User: A methionine on one of the target's helices, set among other hydrophobic side chains, marks this site. The target is a bacterial RelE/StbE family toxin, an mRNA interferase, and the binder is a nanobody, numbered sequentially along its chain.

Target: MRTIERSSTFKRDYKHTKANPQHRSDLDALVMKILAALVADQTLPASNRDHALSGQWTGNRECHIKPDLLLVYRKLDHNILRLVRLGSHSELFS

Starting nanobody: QVQLQESGGGLVQAGGSLRLSCAASGRISINYTIGWFRQAPGKEREFVAAISLRDDSTKYVDSVKGRFTISRDNSKNTVYLEMNSLKPEDTAVYYCGAELSGLSDEVYPSQVLYWGQGTQVTVSS

Here is the predicted structure of the unmutated complex.
Amino acid sequence: MRTIERSSTFKRDYKHTKANPQHRSDLDALVMKILAALVADQTLPASNRDHALSGQWTGNRECHIKPDLLLVYRKLDHNILRLVRLGSHSELFS
Amino acid sequence: QVQLQESGGGLVQAGGSLRLSCAASGRISINYTIGWFRQAPGKEREFVAAISLRDDSTKYVDSVKGRFTISRDNSKNTVYLEMNSLKPEDTAVYYCGAELSGLSDEVYPSQVLYWGQGTQVTVSS
């Protein structure tokens, strides 16, 4: 299983998302469930719409925690799951 | 998946001691932190102590520091909570929980993926 690492931006994103009333009560549980699968290199359900990113994001993947709550991550050196960003599509890609 | 089973709860006089055990089975890995939590009647479940399976680092809530010790036996996939100098305010159902290390610097009940069923600890005066 992979070790989880967080970028400094992800730490801020998580705090910001946790402050949102729409996410406050379920964020931890939803994120932990997805991370449990990712650290074990398991395929996520189709509903998470997990896919590789391109362009300036090449090397990163994106999946949907909720329809408009996205996790950007990357897998490094067979041993690391790096959490890069968390937020809505407009917050991350506008 | 991870399965957790608590044992060791009971009735004890104030000032006494108990040792709780949390037996873990299933897909356990060093990526987990195993924690003890407690819930008194009418209160929310609160963090008590945790141990990282990666490096054995520990954390405690302030109210139990110096009285409670969390430890583990690598060969048995078992986490222990040694509770000394017990007080009536320690009365609660004690749960063990498993969460992935690295999401947060703190241990919160909301980050627990797998819970045990709980064991009652009652401290009489």

How do they meet?

Expert: The nanobody's CDR3 covers that methionine, Met32, and reaches the target's Arg6 on a nearby strand, while CDR1 meets the target's N-terminus. All structures and binding effects here are computed, not measured. Each step edits the baseline, the best design so far.

User: What comes of glutamate in place of Ser101, a CDR3 residue that grazes the target's Ile4?

Expert: Predicted affinity falls, and no reliable pose emerges. A longer, charged side chain may sit poorly beside this hydrophobic patch.

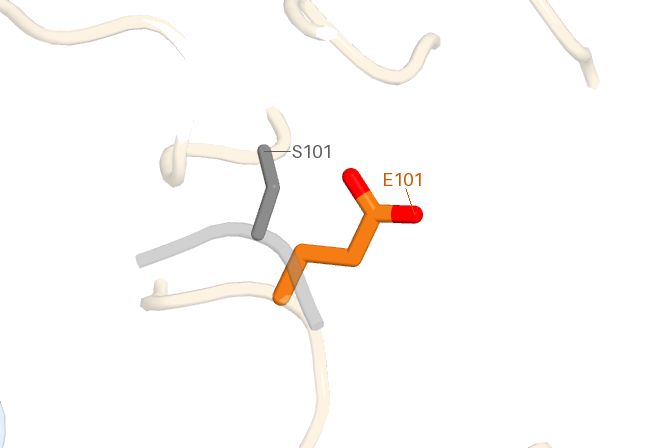
Glutamate in place of Ser101, with no target residue near enough to draw; close-ups show old side chains gray, new ones orange and target residues blue. Dashes in these pictures mark polar contacts in a single prediction; the text follows the consensus of the predictions, so the two can differ.

User: Take valine in place of Leu100, asparagine in place of Ser101 and proline in place of Asp105. In the target, Leu100 rests against Ile4, Met32, Leu35 and Ala36, and Asp105 forms a salt bridge with Arg6.

Expert: Computed binding goes down sharply, leaving the pose uncertain. Valine has less reach and proline cannot form a salt bridge, but their effects are inseparable here.

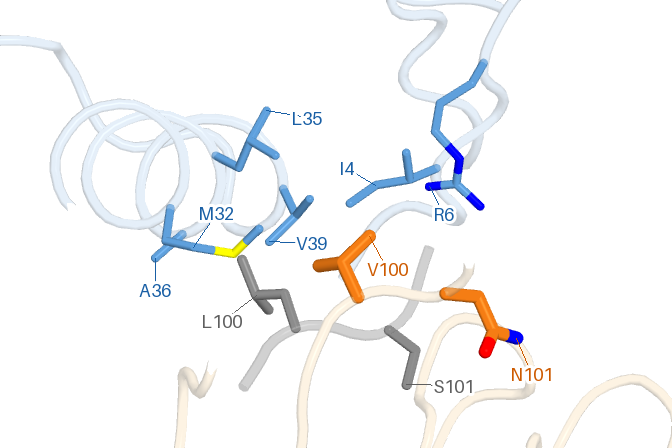
Valine in place of Leu100 and asparagine in place of Ser101, with target Ile4, Arg6, Met32 and Leu35.

User: In CDR1, Asn31 hydrogen-bonds to the backbone of the target's Arg2. What about leucine in place of Asn31?

Expert: It is predicted to impair binding severely, with no dependable pose. Leucine's side chain cannot make that hydrogen bond, which probably matters.

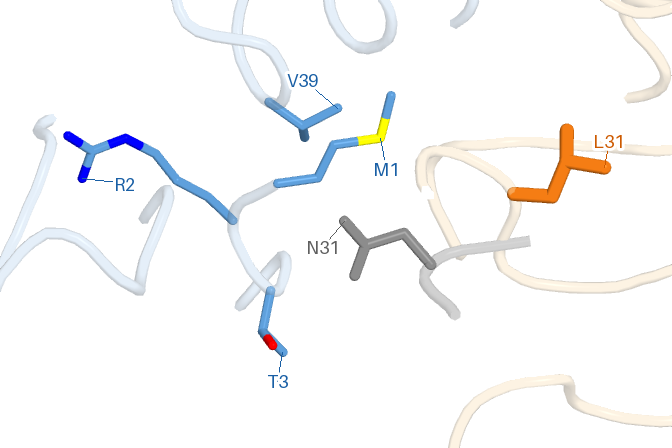
Leucine in place of Asn31, overlaid on the baseline pose near target Met1, Arg2 and Thr3.

User: And isoleucine in place of Asn31, with glutamine in place of both Glu99 and Ser101? Glu99, in CDR3, only brushes the target's Met32.

Expert: The combination is expected to reduce affinity, and its placement is unresolved. Isoleucine also lacks a polar group, though either glutamine could contribute.

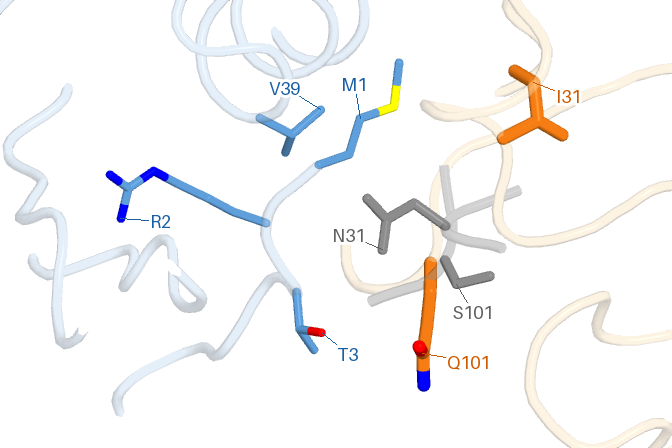
Isoleucine in place of Asn31 and glutamine in place of Ser101, overlaid on the baseline pose near target Met1, Arg2 and Thr3.

User: Suppose CDR1 has methionine in place of Arg27, which skims the target's Ala40 and Gln42, and serine in place of Asn31.

Expert: Predicted affinity rises, and this becomes the baseline. Ser31 keeps the hydrogen bond to Arg2 and also lies against the target's Met1, which Met27 lightly touches. A small polar residue seems to suit position 31, though the edits share the credit.

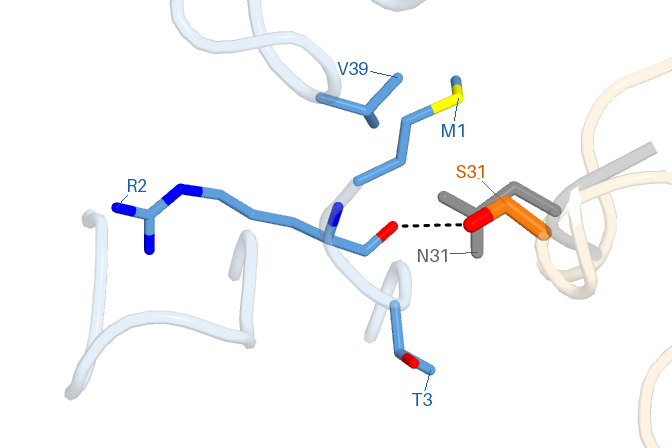
Serine in place of Asn31, with target Met1, Arg2, Thr3 and Val39.

User: The backbone of CDR3's Gly102 hydrogen-bonds to the target's Arg6. How does serine in place of Gly102 fare?

Expert: It is predicted to diminish binding greatly, and no convincing pose remains. The loop may need glycine's flexibility or tiny size here.

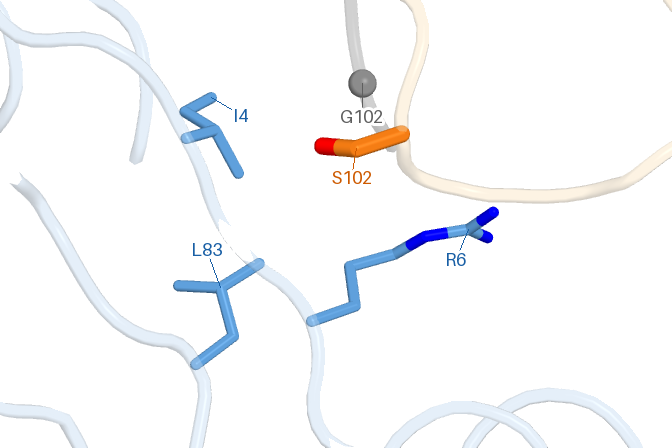
Serine in place of Gly102, with target Ile4, Arg6 and Leu83.

User: Consider tryptophan in place of Leu103, valine in place of Ser110 and lysine in place of Leu113, all in CDR3. Leu103 hydrogen-bonds through its backbone to the target's Arg6 and nestles among Phe10, Tyr14, Val31, Met32 and Leu35. Ser110 hydrogen-bonds to the target's Asp28, and Leu113 leans on Met32 and Ala36.

Expert: Predicted affinity falls steeply, without a trustworthy pose. Crowding by tryptophan, loss of the serine hydroxyl and a charge against hydrophobic surface are all plausible causes.

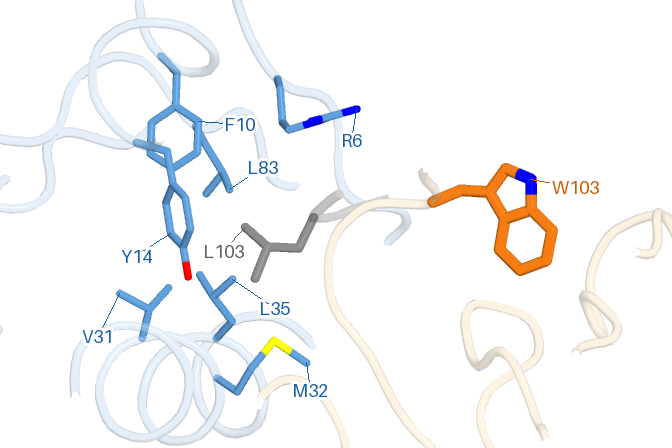
Tryptophan in place of Leu103, overlaid on the baseline pose among target Phe10, Tyr14, Val31, Met32 and Leu35.

User: What about lysine in place of Ser101, by the target's Ile4, with valine in place of Leu113, by its Met32?

Expert: Computed binding goes far down, and the pose is unclear. Lysine may be too large, or valine too short to cover Met32.

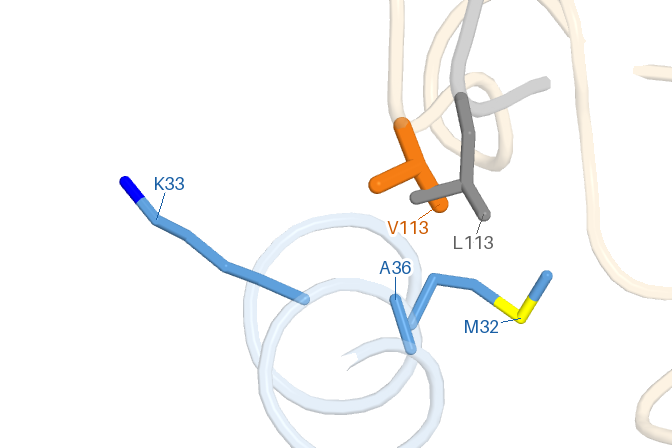
Valine in place of Leu113, with target Met32, Lys33 and Ala36.

User: Now take asparagine in place of Ser101, aspartate in place of Leu103 and glycine in place of Leu113. Both leucines contact the target's Met32.

Expert: These are expected to reduce affinity greatly, with no settled pose. Stripping away hydrophobic cover and putting a charge in the pocket are both likely costly.

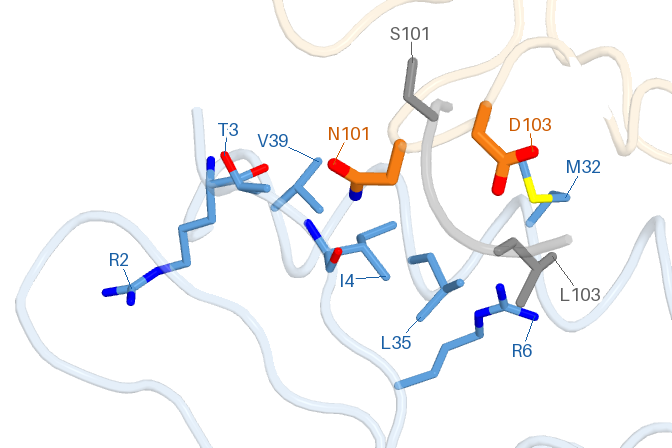
Aspartate in place of Leu103 and asparagine in place of Ser101, overlaid on the baseline pose near target Ile4, Arg6, Met32 and Leu35.

User: Glu99 has only that glancing contact with the target's Met32. What does leucine in place of Glu99 do?

Expert: It is predicted to boost binding greatly and joins the baseline. Leu99 sits against Met32, presumably a better partner for methionine's nonpolar side chain than a carboxylate.

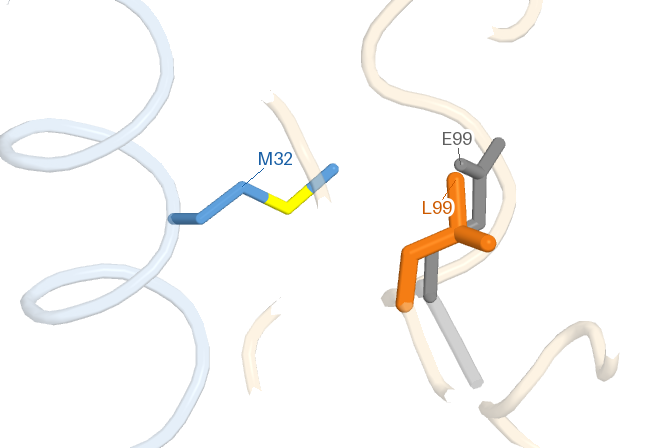
Leucine in place of Glu99, beside target Met32.

User: Then comes arginine in place of Met27, serine in place of Asp56 in CDR2, and threonine in place of Ser104 in CDR3. Met27 and Asp56 have no lasting target contact in this baseline, and Ser104 grazes the target's Arg6.

Expert: Computed binding goes up, and all three edits carry forward, restoring the original Arg27. Only Thr104 gains a contact, against the target's Tyr14. Its extra methyl may suit the aromatic ring, but that effect is not isolated.

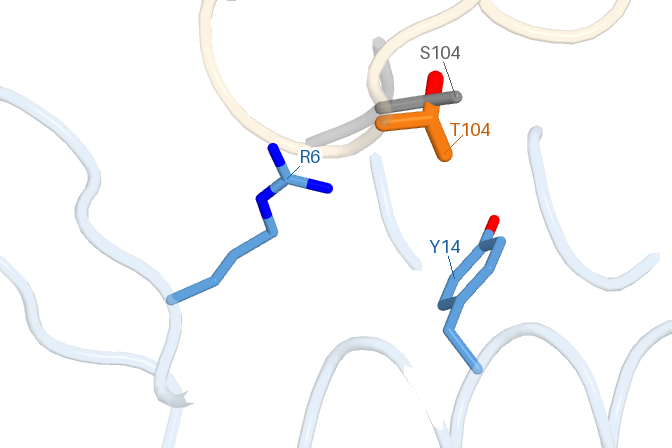
Threonine in place of Ser104, with target Arg6 and Tyr14.

User: How about serine in place of Leu103, the residue in the target's pocket by Phe10 and Leu35?

Expert: Predicted affinity falls a long way, and the pose becomes unreliable. Serine probably leaves the pocket unfilled. With the tryptophan and aspartate variants, this suggests a need for a medium-sized hydrophobic side chain.

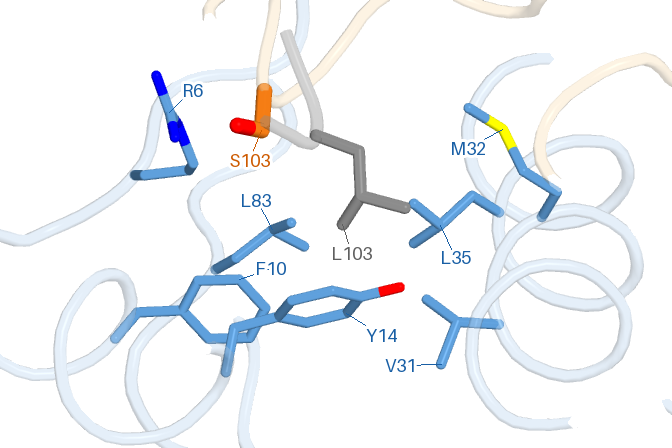
Serine in place of Leu103, overlaid on the baseline pose among target Phe10, Tyr14, Val31, Met32 and Leu35.

User: What of serine in place of Ile30 and isoleucine in place of Thr33? Neither original CDR1 residue consistently touches the target.

Expert: Computed binding stays about level, so the baseline stands. The new residues make no regular contact either, which may explain the indifference.

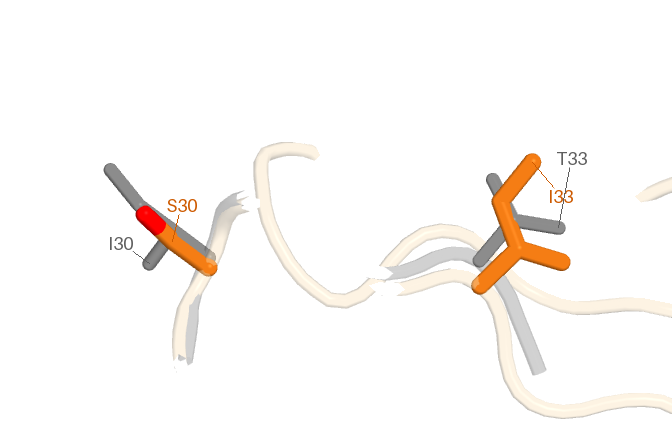
Serine in place of Ile30 and isoleucine in place of Thr33, with no target residue near enough to draw.

User: Leu100 now lies against the target's Ile4, Met32, Leu35, Ala36 and Val39. What happens with glutamine in place of Leu100?

Expert: The edit is predicted to impair binding heavily, and no credible pose appears. An amide would likely find few hydrogen-bond partners among those nonpolar side chains.

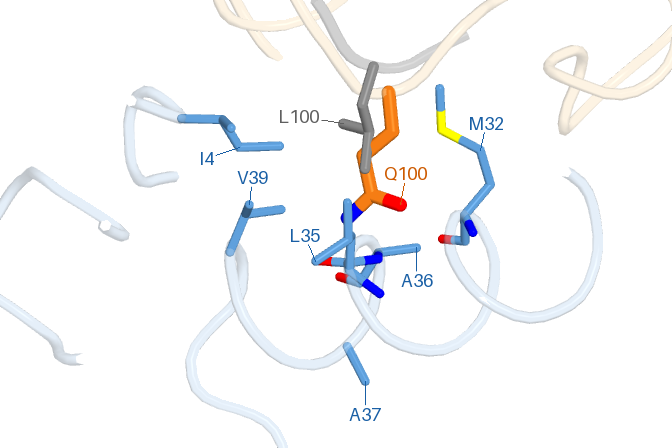
Glutamine in place of Leu100, overlaid on the baseline pose among target Ile4, Met32, Leu35, Ala36 and Val39.

User: And glutamate in place of Gly102, whose backbone bonds to the target's Arg6?

Expert: Computed binding goes down markedly. Glu102 lies along Arg6 and forms a salt bridge with the target's Lys11, but Leu99 and Leu100 lose Met32, and Leu103 loses its backbone bond to Arg6. As with serine, a side chain here seems to disturb the loop's fit.

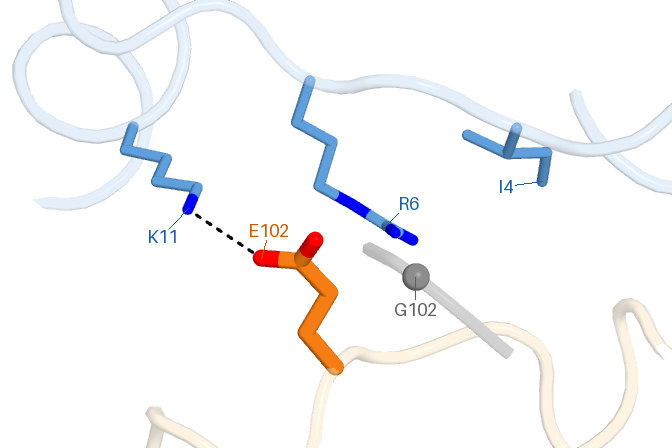
Glutamate in place of Gly102, with target Ile4, Arg6 and Lys11.

User: Ser52 in CDR2 makes no persistent target contact. What about arginine in place of Ser52?

Expert: Predicted affinity is essentially unchanged, and the edit is not kept. Arg52 stays off the target too. The nanobody's Arg54 gains a hydrogen bond and packing with the target's Thr3, without evident benefit.

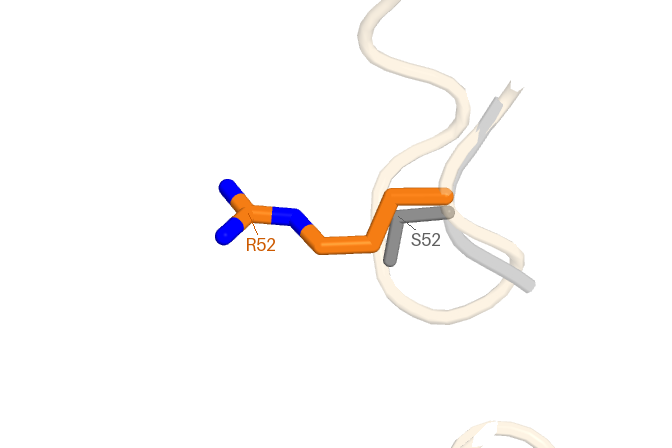
Arginine in place of Ser52, with no target residue near enough to draw.

User: How does isoleucine in place of Ser101 do, at that light contact with the target's Ile4?

Expert: It is predicted to diminish binding substantially. Ile101 still only grazes Ile4, while Leu99 loses the target's Met32 and Leu103 its Leu35. Every larger residue tried here, whatever its polarity, appears in a poorer design, so the loop's shape may depend on a small one.

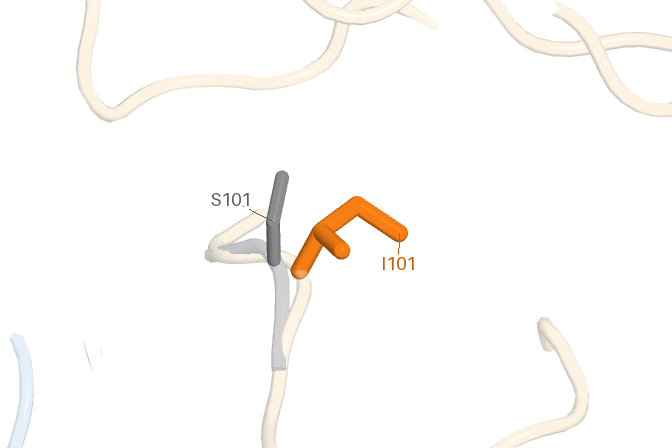
Isoleucine in place of Ser101, with no target residue near enough to draw.

User: Take valine in place of Thr104, glycine in place of Ser110 and tyrosine in place of Gln111. Thr104 rests on the target's Tyr14, Ser110 hydrogen-bonds to Asp28, and Gln111 lies against Asp28 and Met32.

Expert: The set is expected to reduce affinity considerably. Tyr111 adds contact with Tyr14, and Arg54 meets Thr3, but Val104 leaves Tyr14 and Gly110 lacks the hydrogen bond. Leu99, Leu100 and Leu103 also lose the target's Met32, Val39 and Phe10, respectively, suggesting that the loop shifts.

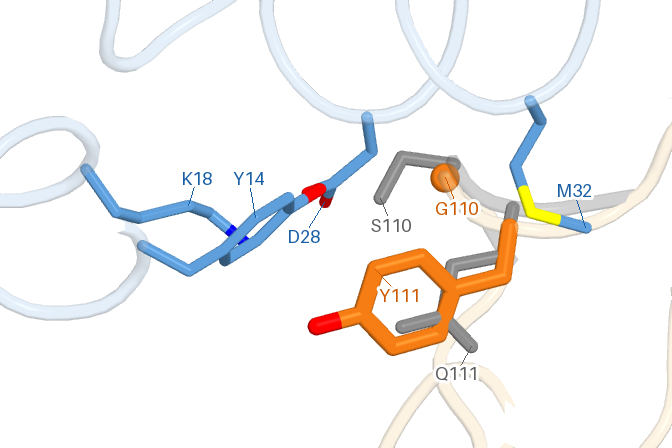
Tyrosine in place of Gln111 and glycine in place of Ser110, with target Tyr14, Lys18, Asp28 and Met32.

User: Which design comes out best overall, and what does this target want?

Expert: The best has serine in place of both Asn31 and Asp56, leucine in place of Glu99 and threonine in place of Ser104. Its predicted affinity is far above the start's, with a confidently modelled interface.

Final nanobody: QVQLQESGGGLVQAGGSLRLSCAASGRISISYTIGWFRQAPGKEREFVAAISLRDSSTKYVDSVKGRFTISRDNSKNTVYLEMNSLKPEDTAVYYCGALLSGLTDEVYPSQVLYWGQGTQVTVSS

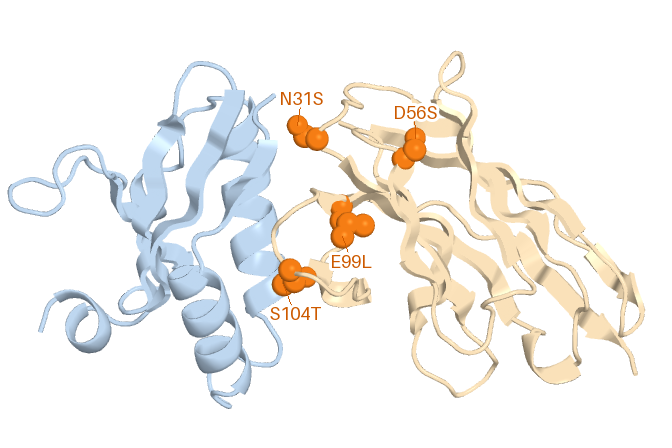
The whole final complex, with the target pale blue, the nanobody pale orange and side chains that differ from the start as orange spheres.

The predictions favor hydrophobic cover around the target's Met32, from the nanobody's leucines at 99, 100, 103 and 113, with the clearest single-edit evidence at the first three. They favor a small Ser101 and Gly102, which seem to let the backbone reach the target's Arg6, and a small polar residue at 31 for the backbone of its Arg2. The best design also pairs Thr104 with the target's Tyr14, Asp105 with Arg6, and Ser110 and Gln111 with Asp28, though none is edited alone.

They argue against polar residues at 100 or 103, hydrophobic ones at 31, extra bulk at 101 or 102, and new peripheral contacts that cost the central leucines their packing.